The starting design is a nanobody (VHH) of 124 residues, modelled against a bacterial DUF559 domain-containing protein.

Target sequence: MQRKWIFARKLRNEATDAEQHLWRYLRREQLAGFKFRRQYPIAGYIVDFVCLSARLVLELDGGQHLDALSYDIKRTQALESEGYRVLRFWNDDVLLRREAVLEEVLRHLPRGDEGG

Starting design: EVQLVESGGGLVQPGGSLTLSCAASGFTISSYAMAWYRQAPGKKRELVAGITGLGGTNYMDSVKGRFTISRDNAKNSVYLQMNSLRAEDTAVYYCATTPYSTLFFLEGGKADLWGQGTLVTVSS

Predicted complex (target, then binder):
């Protein structure tokens, strides 16, 4: 197998692994009792994860060689126009720094003392 | 058109202060992590400070206590207040952004959109 094919396979596998990895910690309301859904349609897009009650979308990304900002501006604007906040995480952060990712998600979820 | 434009660089004496500004156009910064990088001649570009959409910040060790990153989403702008400037702070300073909400991607030196840079010279 050529090294570039091995590299491409690695990138695909890491994206799939990151989504599965994060879901293990979001599912069954285990993150502060909030319900997350996977692969959910909003505003004409399929988002990786969403908490509907908090209007919070989570998107995972592999750090592509193209300018990721250019790819997602229209998508993000559409989601925000529907009242959602969008958080994006680099797949390597999910795989290597999961606790920091979950802490950032928690910062955007309603706290109990905020009437939530 | 999507862009970041820095301003506020210049010549300043050691111990002096400058405020750098970064204005974004073509997108709204409110959901984006923003950062300041700097690059001195012959050196690698390094992350100086980053700020998340909710205002969480991170600083390189040598600037902690001296530099403050802030954002004004209403003006679609990010700022770097630099106090107690030293000769080693001399560099071209770049505003940058990424769609990622944690600051770790920025710490790896990879951002998706960069400004043109503004030169800061600290010299007596």
């Amino acid at each position: 197998m050529q090294r570039k094919w091995i590299f491409a396979r690695k990138l695909r596998n890491e994206a799939t692994d990151a989504e599965q990895h994060l879901w293990r910690y979001l599912r069954r309301e285990q993150l502060a009792g909030f319900k997350f859904r996977r692969q959910y349609p909003i505003a004409g897009y399929i988002v990786d994860f969403v908490c509907l009650s908090a209007r919070l979308v989570l998107e995972l990304d592999g750090g592509q060689h193209l300018d990721a900002l250019s790819y997602d501006i229209k998508r993000t604007q559409a989601l925000e126009s529907e009242g959602y906040r969008v958080l994006r995480f680099w797949n390597d952060d999910v795989l290597l720094r999961r606790e920091a990712v979950l802490e950032e998600v928690l910062r955007h979820l309603p706290r109990g003392d905020e009437g939530g | 058109e999507v862009q970041l434009v820095e301003s506020g660089g210049g010549l300043v004496q050691p111990g002096g202060s400058l405020t750098l500004s970064c204005a974004a156009s073509g997108f709204t910064i409110s959901s984006y992590a923003m950062a300041w990088y700097r690059q001195a001649p012959g050196k690698k570009r390094e992350l100086v400070a980053g700020i998340t959409g909710l205002g969480g910040t991170n600083y390189m060790d040598s600037v902690k206590g001296r530099f403050t990153i802030s954002r004004d989403n209403a003006k679609n702008s990010v700022y770097l207040q630099m106090n107690s400037l030293r000769a080693e702070d001399t560099a071209v300073y770049y505003c940058a952004t990424t769609p990622y909400s944690t600051l770790f991607f920025l710490e790896g030196g990879k951002a998706d959109l960069w400004g043109q840079g503004t030169l800061v010279t600290v010299s007596s």

All structures and binding effects here are a prediction model's presumably reasonable estimates, and none has been measured. Residues are numbered sequentially along each chain, not by an antibody scheme.

The nanobody sits with its third binding loop, CDR3, against a target strand. Its Tyr100 lies against target Asp61, Arg88, Phe89 and Trp90, its Ser101 pairs with the backbone of target Arg88, and its Thr102 hydrogen-bonds to target Asp93. Further along, binder Phe104 rests on target Arg97 and Ala100, and binder Phe105 on target Trp90. CDR1 meets the target helix bearing Leu69, Ile73 and Glu80, while CDR2 reaches target Arg107 and His108.

Each variant is compared with its parent, the best design so far.

## Variant 1: positions 100 and 102

Changing tyrosine 100 to histidine and threonine 102 to serine is predicted to diminish binding. In the parent, the tyrosine hydrogen-bonds to target Asp61 and the Gly63 backbone, and the threonine touches target Phe89 and Glu104. Both replacements are smaller and may fill these sites less well, but the variant has no reliable pose and the two effects cannot be separated.

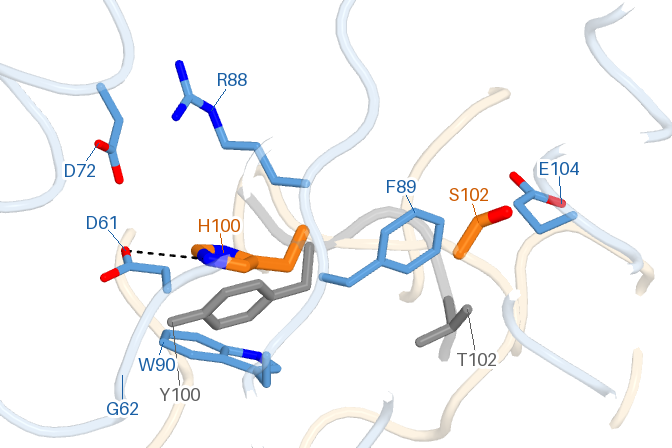
Tyrosine 100 to histidine and threonine 102 to serine, with old side chains gray, new ones orange, and target residues including Asp61, Phe89 and Glu104 blue. Throughout, dashed lines are the polar contacts of just the one model drawn; the discussion ignores those that don't recur across predictions.

## Variant 2: position 102

With threonine 102 changed to lysine, computed binding goes down. Threonine offers a hydroxyl to target Asp93 while fitting against target Phe89. Lysine might seem suited to the nearby acids, yet the model cannot place this variant with confidence. A long, flexible chain is probably a poor substitute for a short polar one here.

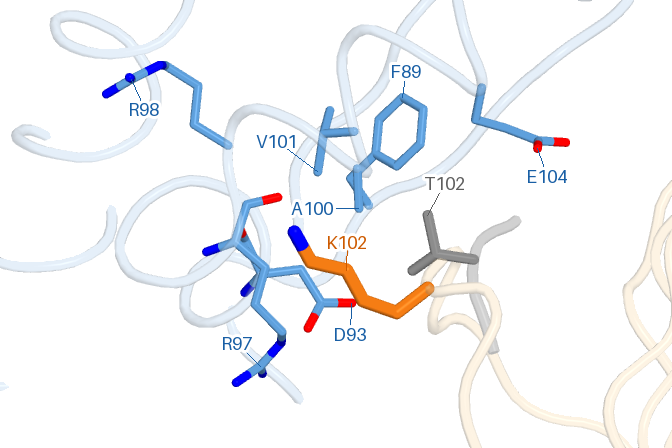
Threonine 102 to lysine, overlaid on the parent's pose near target Phe89, Asp93 and Glu104.

## Variant 3: position 101

The change of serine 101 to tyrosine is disfavored by the calculation. The serine lies against target Leu87, and its backbone hydrogen-bonds to that of target Arg88. No dependable pose emerges for the variant. Backbone pairing brings two chains close together, which may leave too little room for a ring.

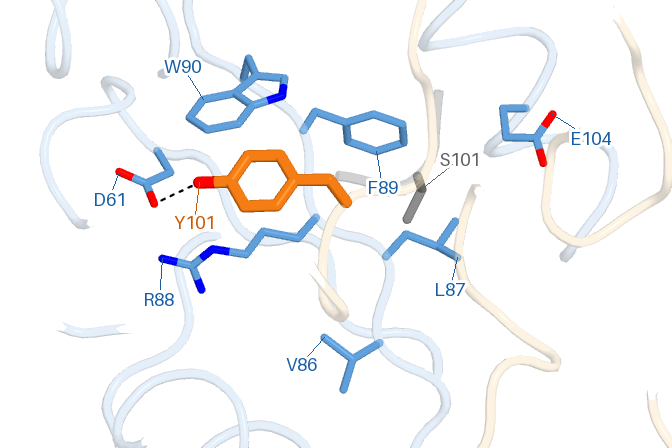
Serine 101 to tyrosine, beside target Leu87, Arg88 and Phe89.

## Variant 4: position 100

Changing tyrosine 100 to leucine gives a design that is inferior by the score. Tyrosine combines a flat surface against target Arg88, Phe89 and Trp90 with hydrogen bonds to target Asp61 and Gly63. Leucine's contacts are uncertain, but it has neither ring nor hydroxyl, so hydrophobicity alone appears insufficient.

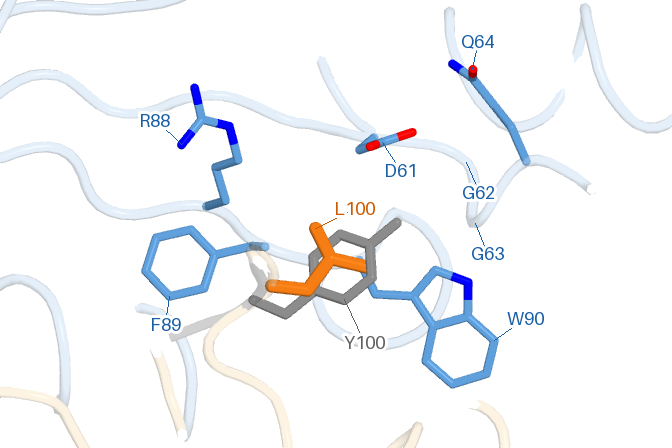
Tyrosine 100 to leucine, superimposed on the parent's pose among target Asp61, Gly63, Arg88 and Trp90.

## Variant 5: positions 31 and 112

When serine 31 changes to leucine and aspartate 112 to serine, computed binding goes down. The parent's Ser31 hydrogen-bonds to target Glu80, whereas its Asp112 only grazes target Ala68 and Leu69. Losing the hydroxyl at 31 is a plausible cost, although with two changes and no trustworthy pose the cause stays open.

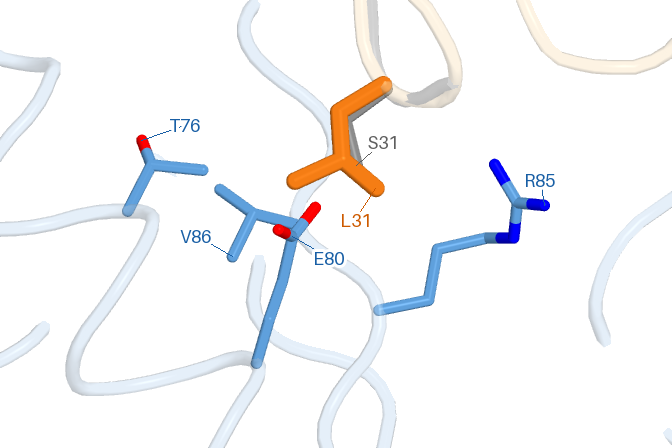
Serine 31 to leucine, overlaid on the parent's pose near target Thr76, Glu80, Arg85 and Val86.

## Variant 6: positions 32 and 113

Together, tyrosine 32 to histidine and leucine 113 to tyrosine are predicted to diminish binding. Both original residues lean on target Leu69. Their more polar replacements may suit that hydrophobic side chain less well, but the variant's placement is too uncertain to tell, and neither change is tested alone.

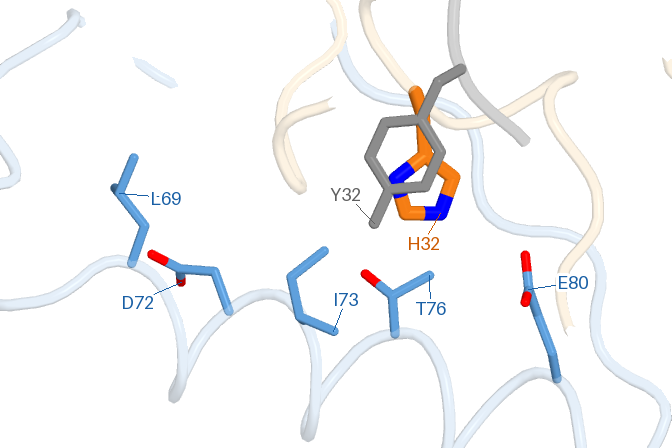
Tyrosine 32 to histidine, facing target Leu69, Asp72 and Ile73.

## Variant 7: position 104

Changing phenylalanine 104 to glycine is predicted to boost binding. The ring's contacts with target Arg97 and Ala100 disappear, and the glycine backbone hydrogen-bonds to target Asp93 instead. Binder Ser31 also gains a hydrogen bond to the backbone of target Val86.

Glycine allows backbone conformations that other residues resist, and it may let the loop settle closer to the target. A large side chain that makes contacts is therefore not necessarily a useful one. This variant becomes the parent.

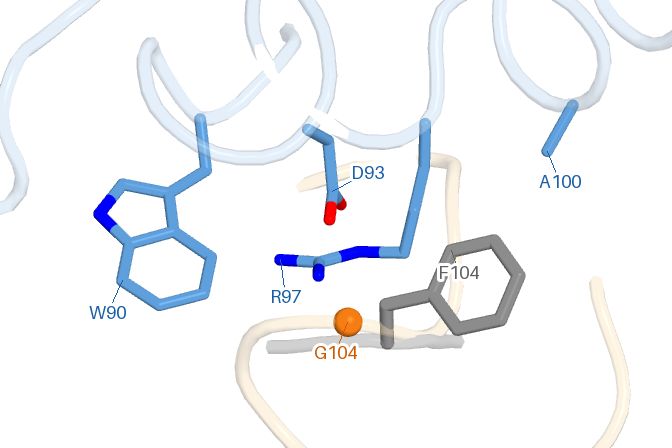
Phenylalanine 104 to glycine, with target Trp90, Asp93, Arg97 and Ala100.

## Variant 8: position 32

With tyrosine 32 changed to tryptophan, computed binding goes up sharply. In the parent, the tyrosine touches target Leu69 and hydrogen-bonds to target Asp72. Tryptophan gives up that bond but spans both Leu69 and Ile73, one turn apart on the target helix. Its broader ring probably covers this hydrophobic patch better.

The interface also adjusts elsewhere. The backbones of binder Gly53 and Leu54 gain hydrogen bonds to target Glu104, while binder Ser101 loses contact with target Phe89 and binder Leu113 with target Leu69. Some of the gain may thus come from how CDR2 sits. Trp32 is carried forward with Gly104.

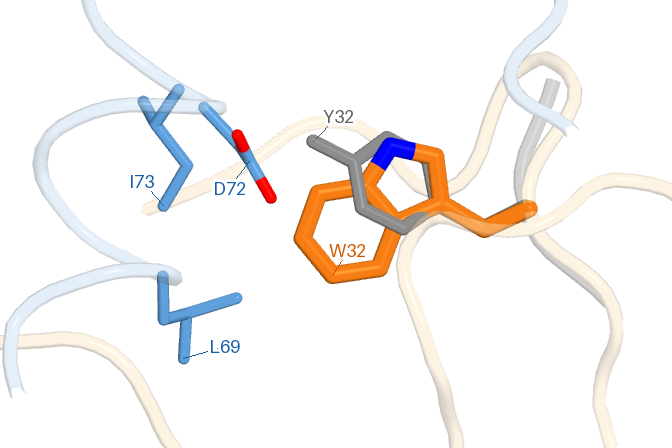
Tyrosine 32 to tryptophan, alongside target Leu69, Asp72 and Ile73.

## Variant 9: position 101

Serine 101 to lysine is strongly disfavored by the calculation. The parent holds serine against target Leu87 and the Arg88 backbone, whereas the variant finds no convincing pose. Lysine differs chemically from the tyrosine tried earlier, which suggests that size is their shared problem.

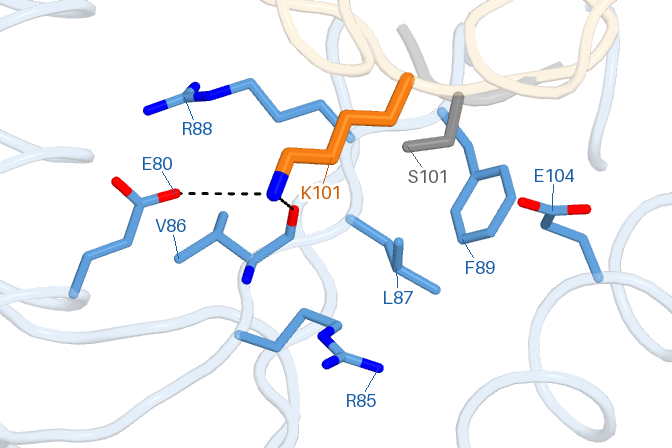
Serine 101 to lysine, near target Leu87, Arg88, Phe89 and Glu104.

## Variant 10: positions 99 and 100

Changing proline 99 to tyrosine and tyrosine 100 to glutamine makes the design far inferior by the score. Glutamine keeps a hydrogen bond to target Asp61 and adds others to the backbone of target Phe89 and Trp90, but loses the one to target Gly63.

Where proline touches target Leu69 and Asp72, the new Tyr99 takes over target Leu69 and Ile73. Binder Trp32 leaves that patch for target Thr76, and binder Thr52 loses its hydrogen bond to target Glu104. Two rings may be competing for one surface, though losing the ring at 100 could matter as much.

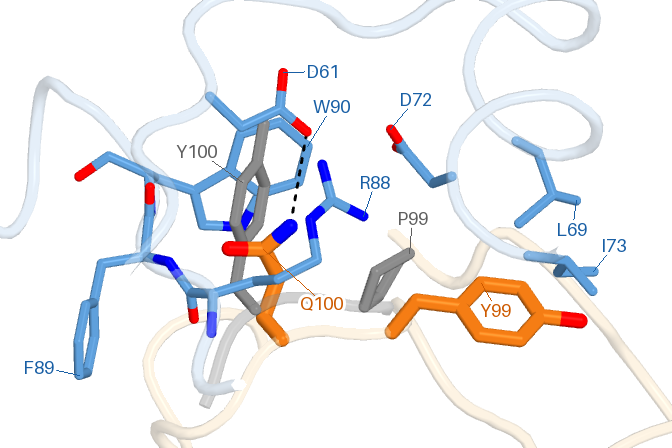
Proline 99 to tyrosine and tyrosine 100 to glutamine, with target Asp61, Leu69, Ile73 and Trp90.

## Variant 11: position 100

Tyrosine 100 to leucine, now made in the parent carrying Trp32 and Gly104, is predicted to diminish binding greatly. Again the pose is unresolved. The gains elsewhere apparently cannot replace the tyrosine's hydrogen bonds to target Asp61 and Gly63 or its fit against the target strand.

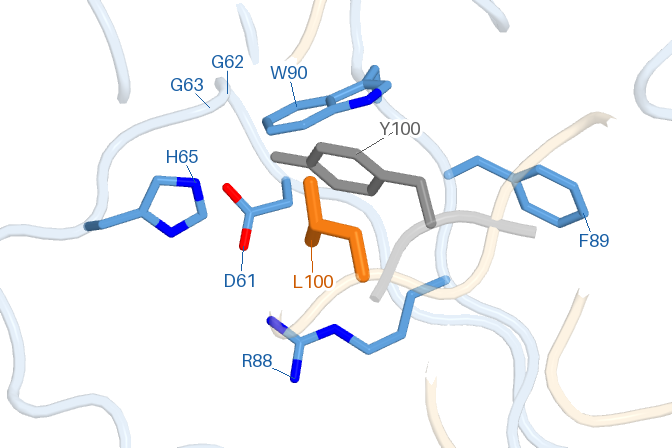
Tyrosine 100 to leucine, among target Asp61, Gly63, His65 and Trp90.

## Variant 12: positions 31 and 100

After serine 31 changes to tyrosine and tyrosine 100 to lysine, computed binding goes down. Ser31 makes only glancing contact in this parent, while Tyr31 hydrogen-bonds to target Arg85 and touches target His108. Lys100 stays against the target strand and forms a salt bridge with target Asp61, but lacks the bond to target Gly63.

Meanwhile, binder Thr52, Gly53 and Leu54 all lose their hydrogen bonds to target Glu104. Attractive local contacts seem to be outweighed by these losses, although neither change can be singled out.

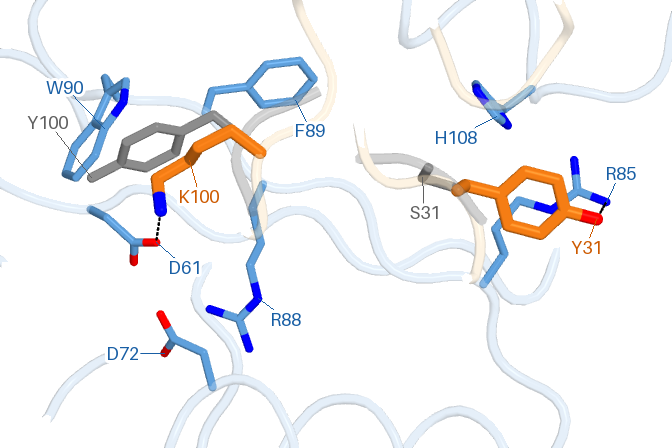
Serine 31 to tyrosine and tyrosine 100 to lysine, with target Asp61, Arg85, Trp90 and His108.

## Variant 13: position 101

A change of serine 101 to leucine is far inferior by the score. Leucine could in principle complement target Leu87, which the serine touches, but the model settles on no clear arrangement. Aromatic, charged and aliphatic replacements all fare worse here, consistent with tight space beside the backbone of target Arg88.

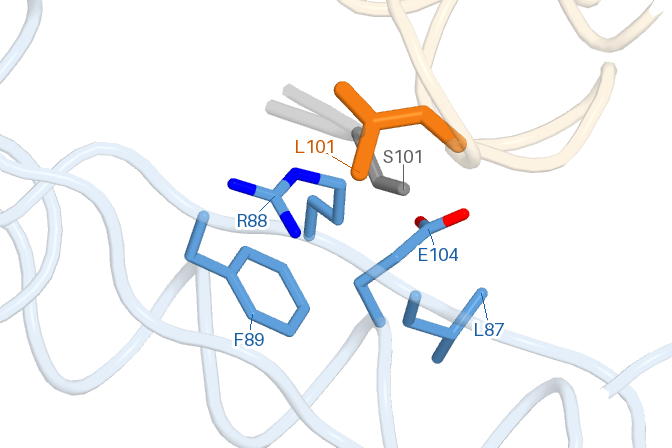
Serine 101 to leucine, next to target Leu87, Arg88 and Phe89.

## Variant 14: position 105

When phenylalanine 105 changes to isoleucine, computed binding goes down steeply. The phenylalanine rests on target Trp90, and the variant cannot be positioned reliably. Since isoleucine is also hydrophobic, the likely loss is the reach and flat shape of an aromatic ring.

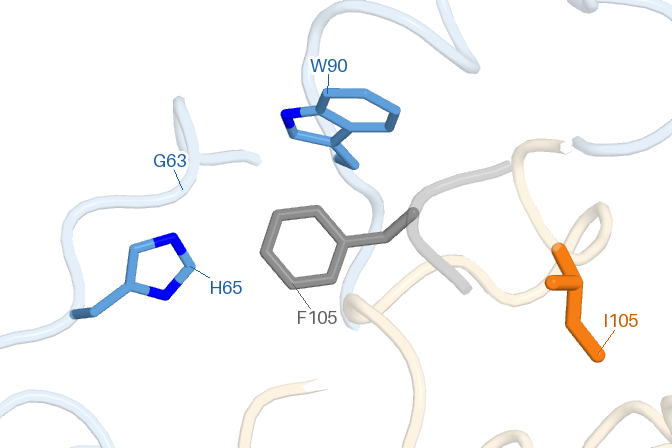
Phenylalanine 105 to isoleucine, overlaid on the parent's pose by target Gly63, His65 and Trp90.

## Variant 15: position 104

Glycine 104 to valine is heavily disfavored by the calculation. Valine touches target Asp93 and Arg97, but the glycine's backbone hydrogen bond to Asp93 is gone, as are those from binder Gly53 and Leu54 to target Glu104. Both valine and phenylalanine trail glycine, suggesting that a bulky side chain here hinders the loop's approach.

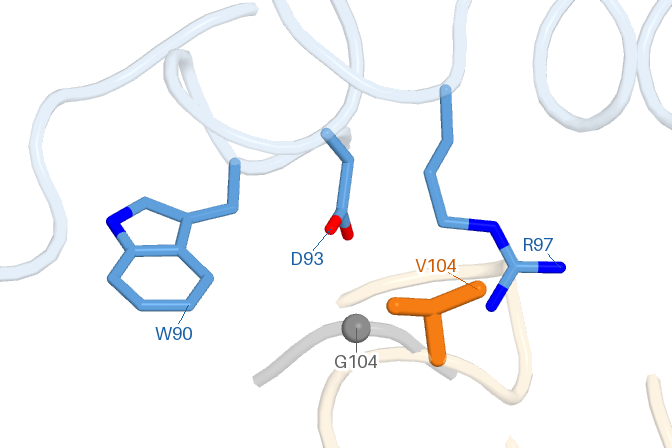
Glycine 104 to valine, near target Trp90, Asp93 and Arg97.

## Variant 16: positions 31 and 54

Changing serine 31 to threonine and leucine 54 to arginine gives a design that is superior by the score. Where serine only brushes the target strand, threonine fits against its Arg85, Val86 and Leu87 and hydrogen-bonds to the Val86 backbone. Arginine keeps leucine's contacts with target Glu104, Arg107 and His108 and adds a hydrogen bond to the Arg107 backbone, although it brings a positive charge close to target Arg85.

Binder Tyr100 also gains a hydrogen bond to target His65, and binder Ser101 regains target Phe89, while binder Thr102 loses touch with target Glu104. The added contacts presumably outweigh any repulsion, but the credit cannot be divided between the changes. Both pass into the new parent.

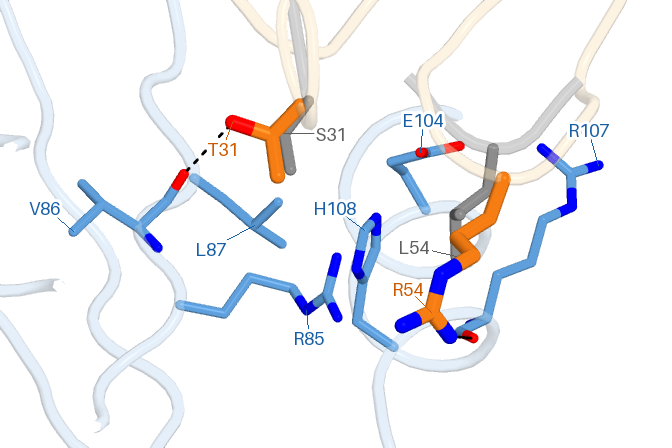
Serine 31 to threonine and leucine 54 to arginine, with target Arg85, Val86, Leu87, Glu104, Arg107 and His108.

## Variant 17: position 100

Tyrosine 100 to methionine is predicted to diminish binding severely. Methionine still lies against target Asp61, Arg88, Phe89 and Trp90, but makes none of the tyrosine's hydrogen bonds to target Asp61, Gly63 and His65. Binder Gly104 also loses its bond to target Asp93, and a new one between binder Ser30 and target Glu80 evidently does not compensate. This site appears to need polar partners as well as filling.

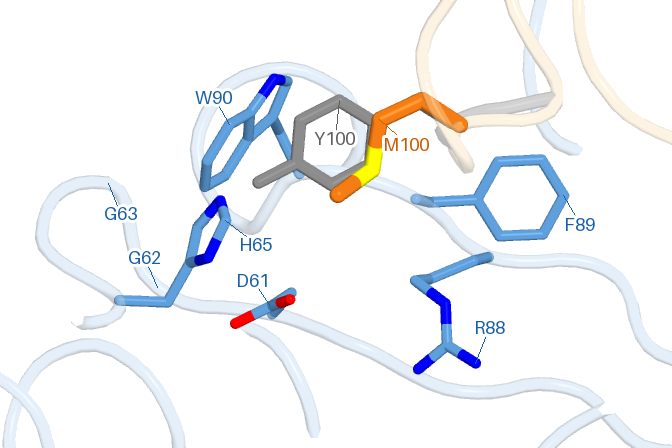
Tyrosine 100 to methionine, among target Asp61, Gly63, His65 and Trp90.

## Variant 18: position 103

With leucine 103 changed to tyrosine, computed binding goes down by a wide margin. Leucine only skims target Asp93 and tyrosine only skims target Arg97, so direct contacts do not explain the result. The effect may be indirect, since binder Gly53 and Arg54 lose their backbone bonds to target Glu104 and binder Thr102 leaves target Ala100.

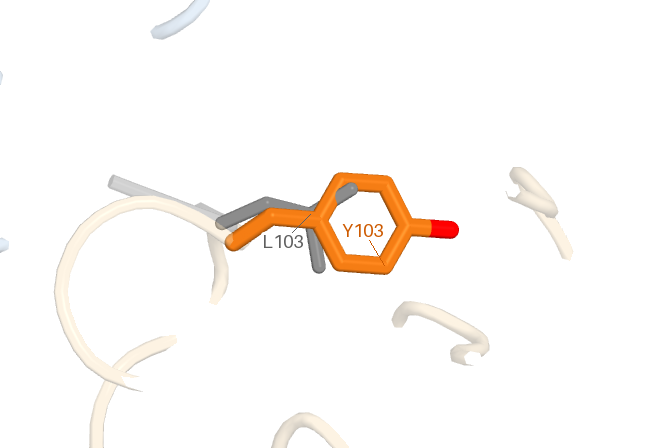
Leucine 103 to tyrosine, with no target residue near enough to be drawn.

## Variant 19: position 31

Threonine 31 to phenylalanine is disfavored by the calculation. The ring keeps contact with target Arg85 and Leu87 and reaches target His108, and binder Ser30 gains a hydrogen bond to target Glu80. However, threonine's contact and hydrogen bond with target Val86 are lost. A compact hydroxyl-bearing residue probably suits this exposed backbone better, in keeping with the paired variants that put leucine or tyrosine here.

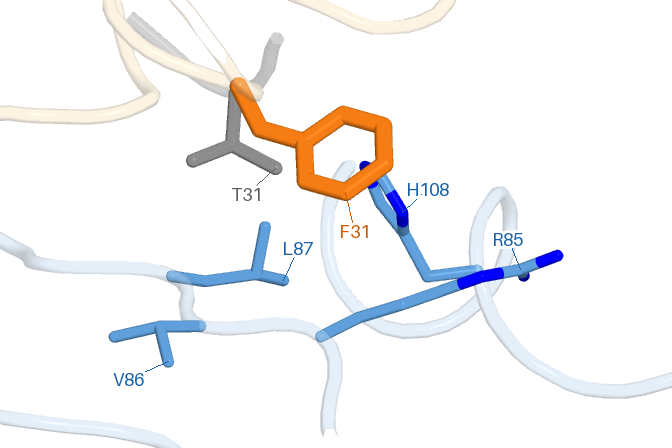
Threonine 31 to phenylalanine, beside target Arg85, Val86, Leu87 and His108.

## The resulting design

The best design overall is variant 16, which is far superior to the start by the score and has a confidently predicted interface. It carries serine 31 to threonine, tyrosine 32 to tryptophan, leucine 54 to arginine and phenylalanine 104 to glycine.

Final design: EVQLVESGGGLVQPGGSLTLSCAASGFTISTWAMAWYRQAPGKKRELVAGITGRGGTNYMDSVKGRFTISRDNAKNSVYLQMNSLRAEDTAVYYCATTPYSTLGFLEGGKADLWGQGTLVTVSS

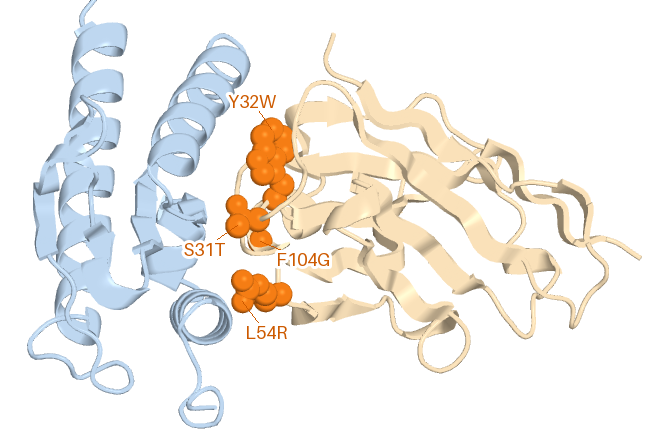
The whole final complex, with the target pale blue, the binder pale orange and side chains that differ from the start as orange spheres.

## What this target wants from a binder

The predictions favor a CDR3 fitted closely to the target strand from Leu87 to Trp90. At binder position 100 they prefer tyrosine, whose ring covers the strand while it hydrogen-bonds to target Asp61, Gly63 and His65. They favor a small serine at 101 beside the paired backbones, a short polar threonine at 102 and a glycine at 104 to engage target Asp93, and an aromatic ring at 105 against target Trp90.

Around this core, the calculation favors a broad tryptophan at binder position 32 over target Leu69 and Ile73. It also favors threonine at 31 and arginine at 54, taken as a pair, each bonding to the target backbone. Hydrogen bonds from binder positions 52 to 54 to target Glu104 accompany the better designs and are lost in several poorer ones.

The predictions argue against bulk at binder positions 31, 101 and 104, against lysine at 102 or tyrosine at 103, and against giving up the rings at 100 and 105. A new side-chain contact tends not to pay when it comes at the cost of the backbone hydrogen bonds that seat the loops.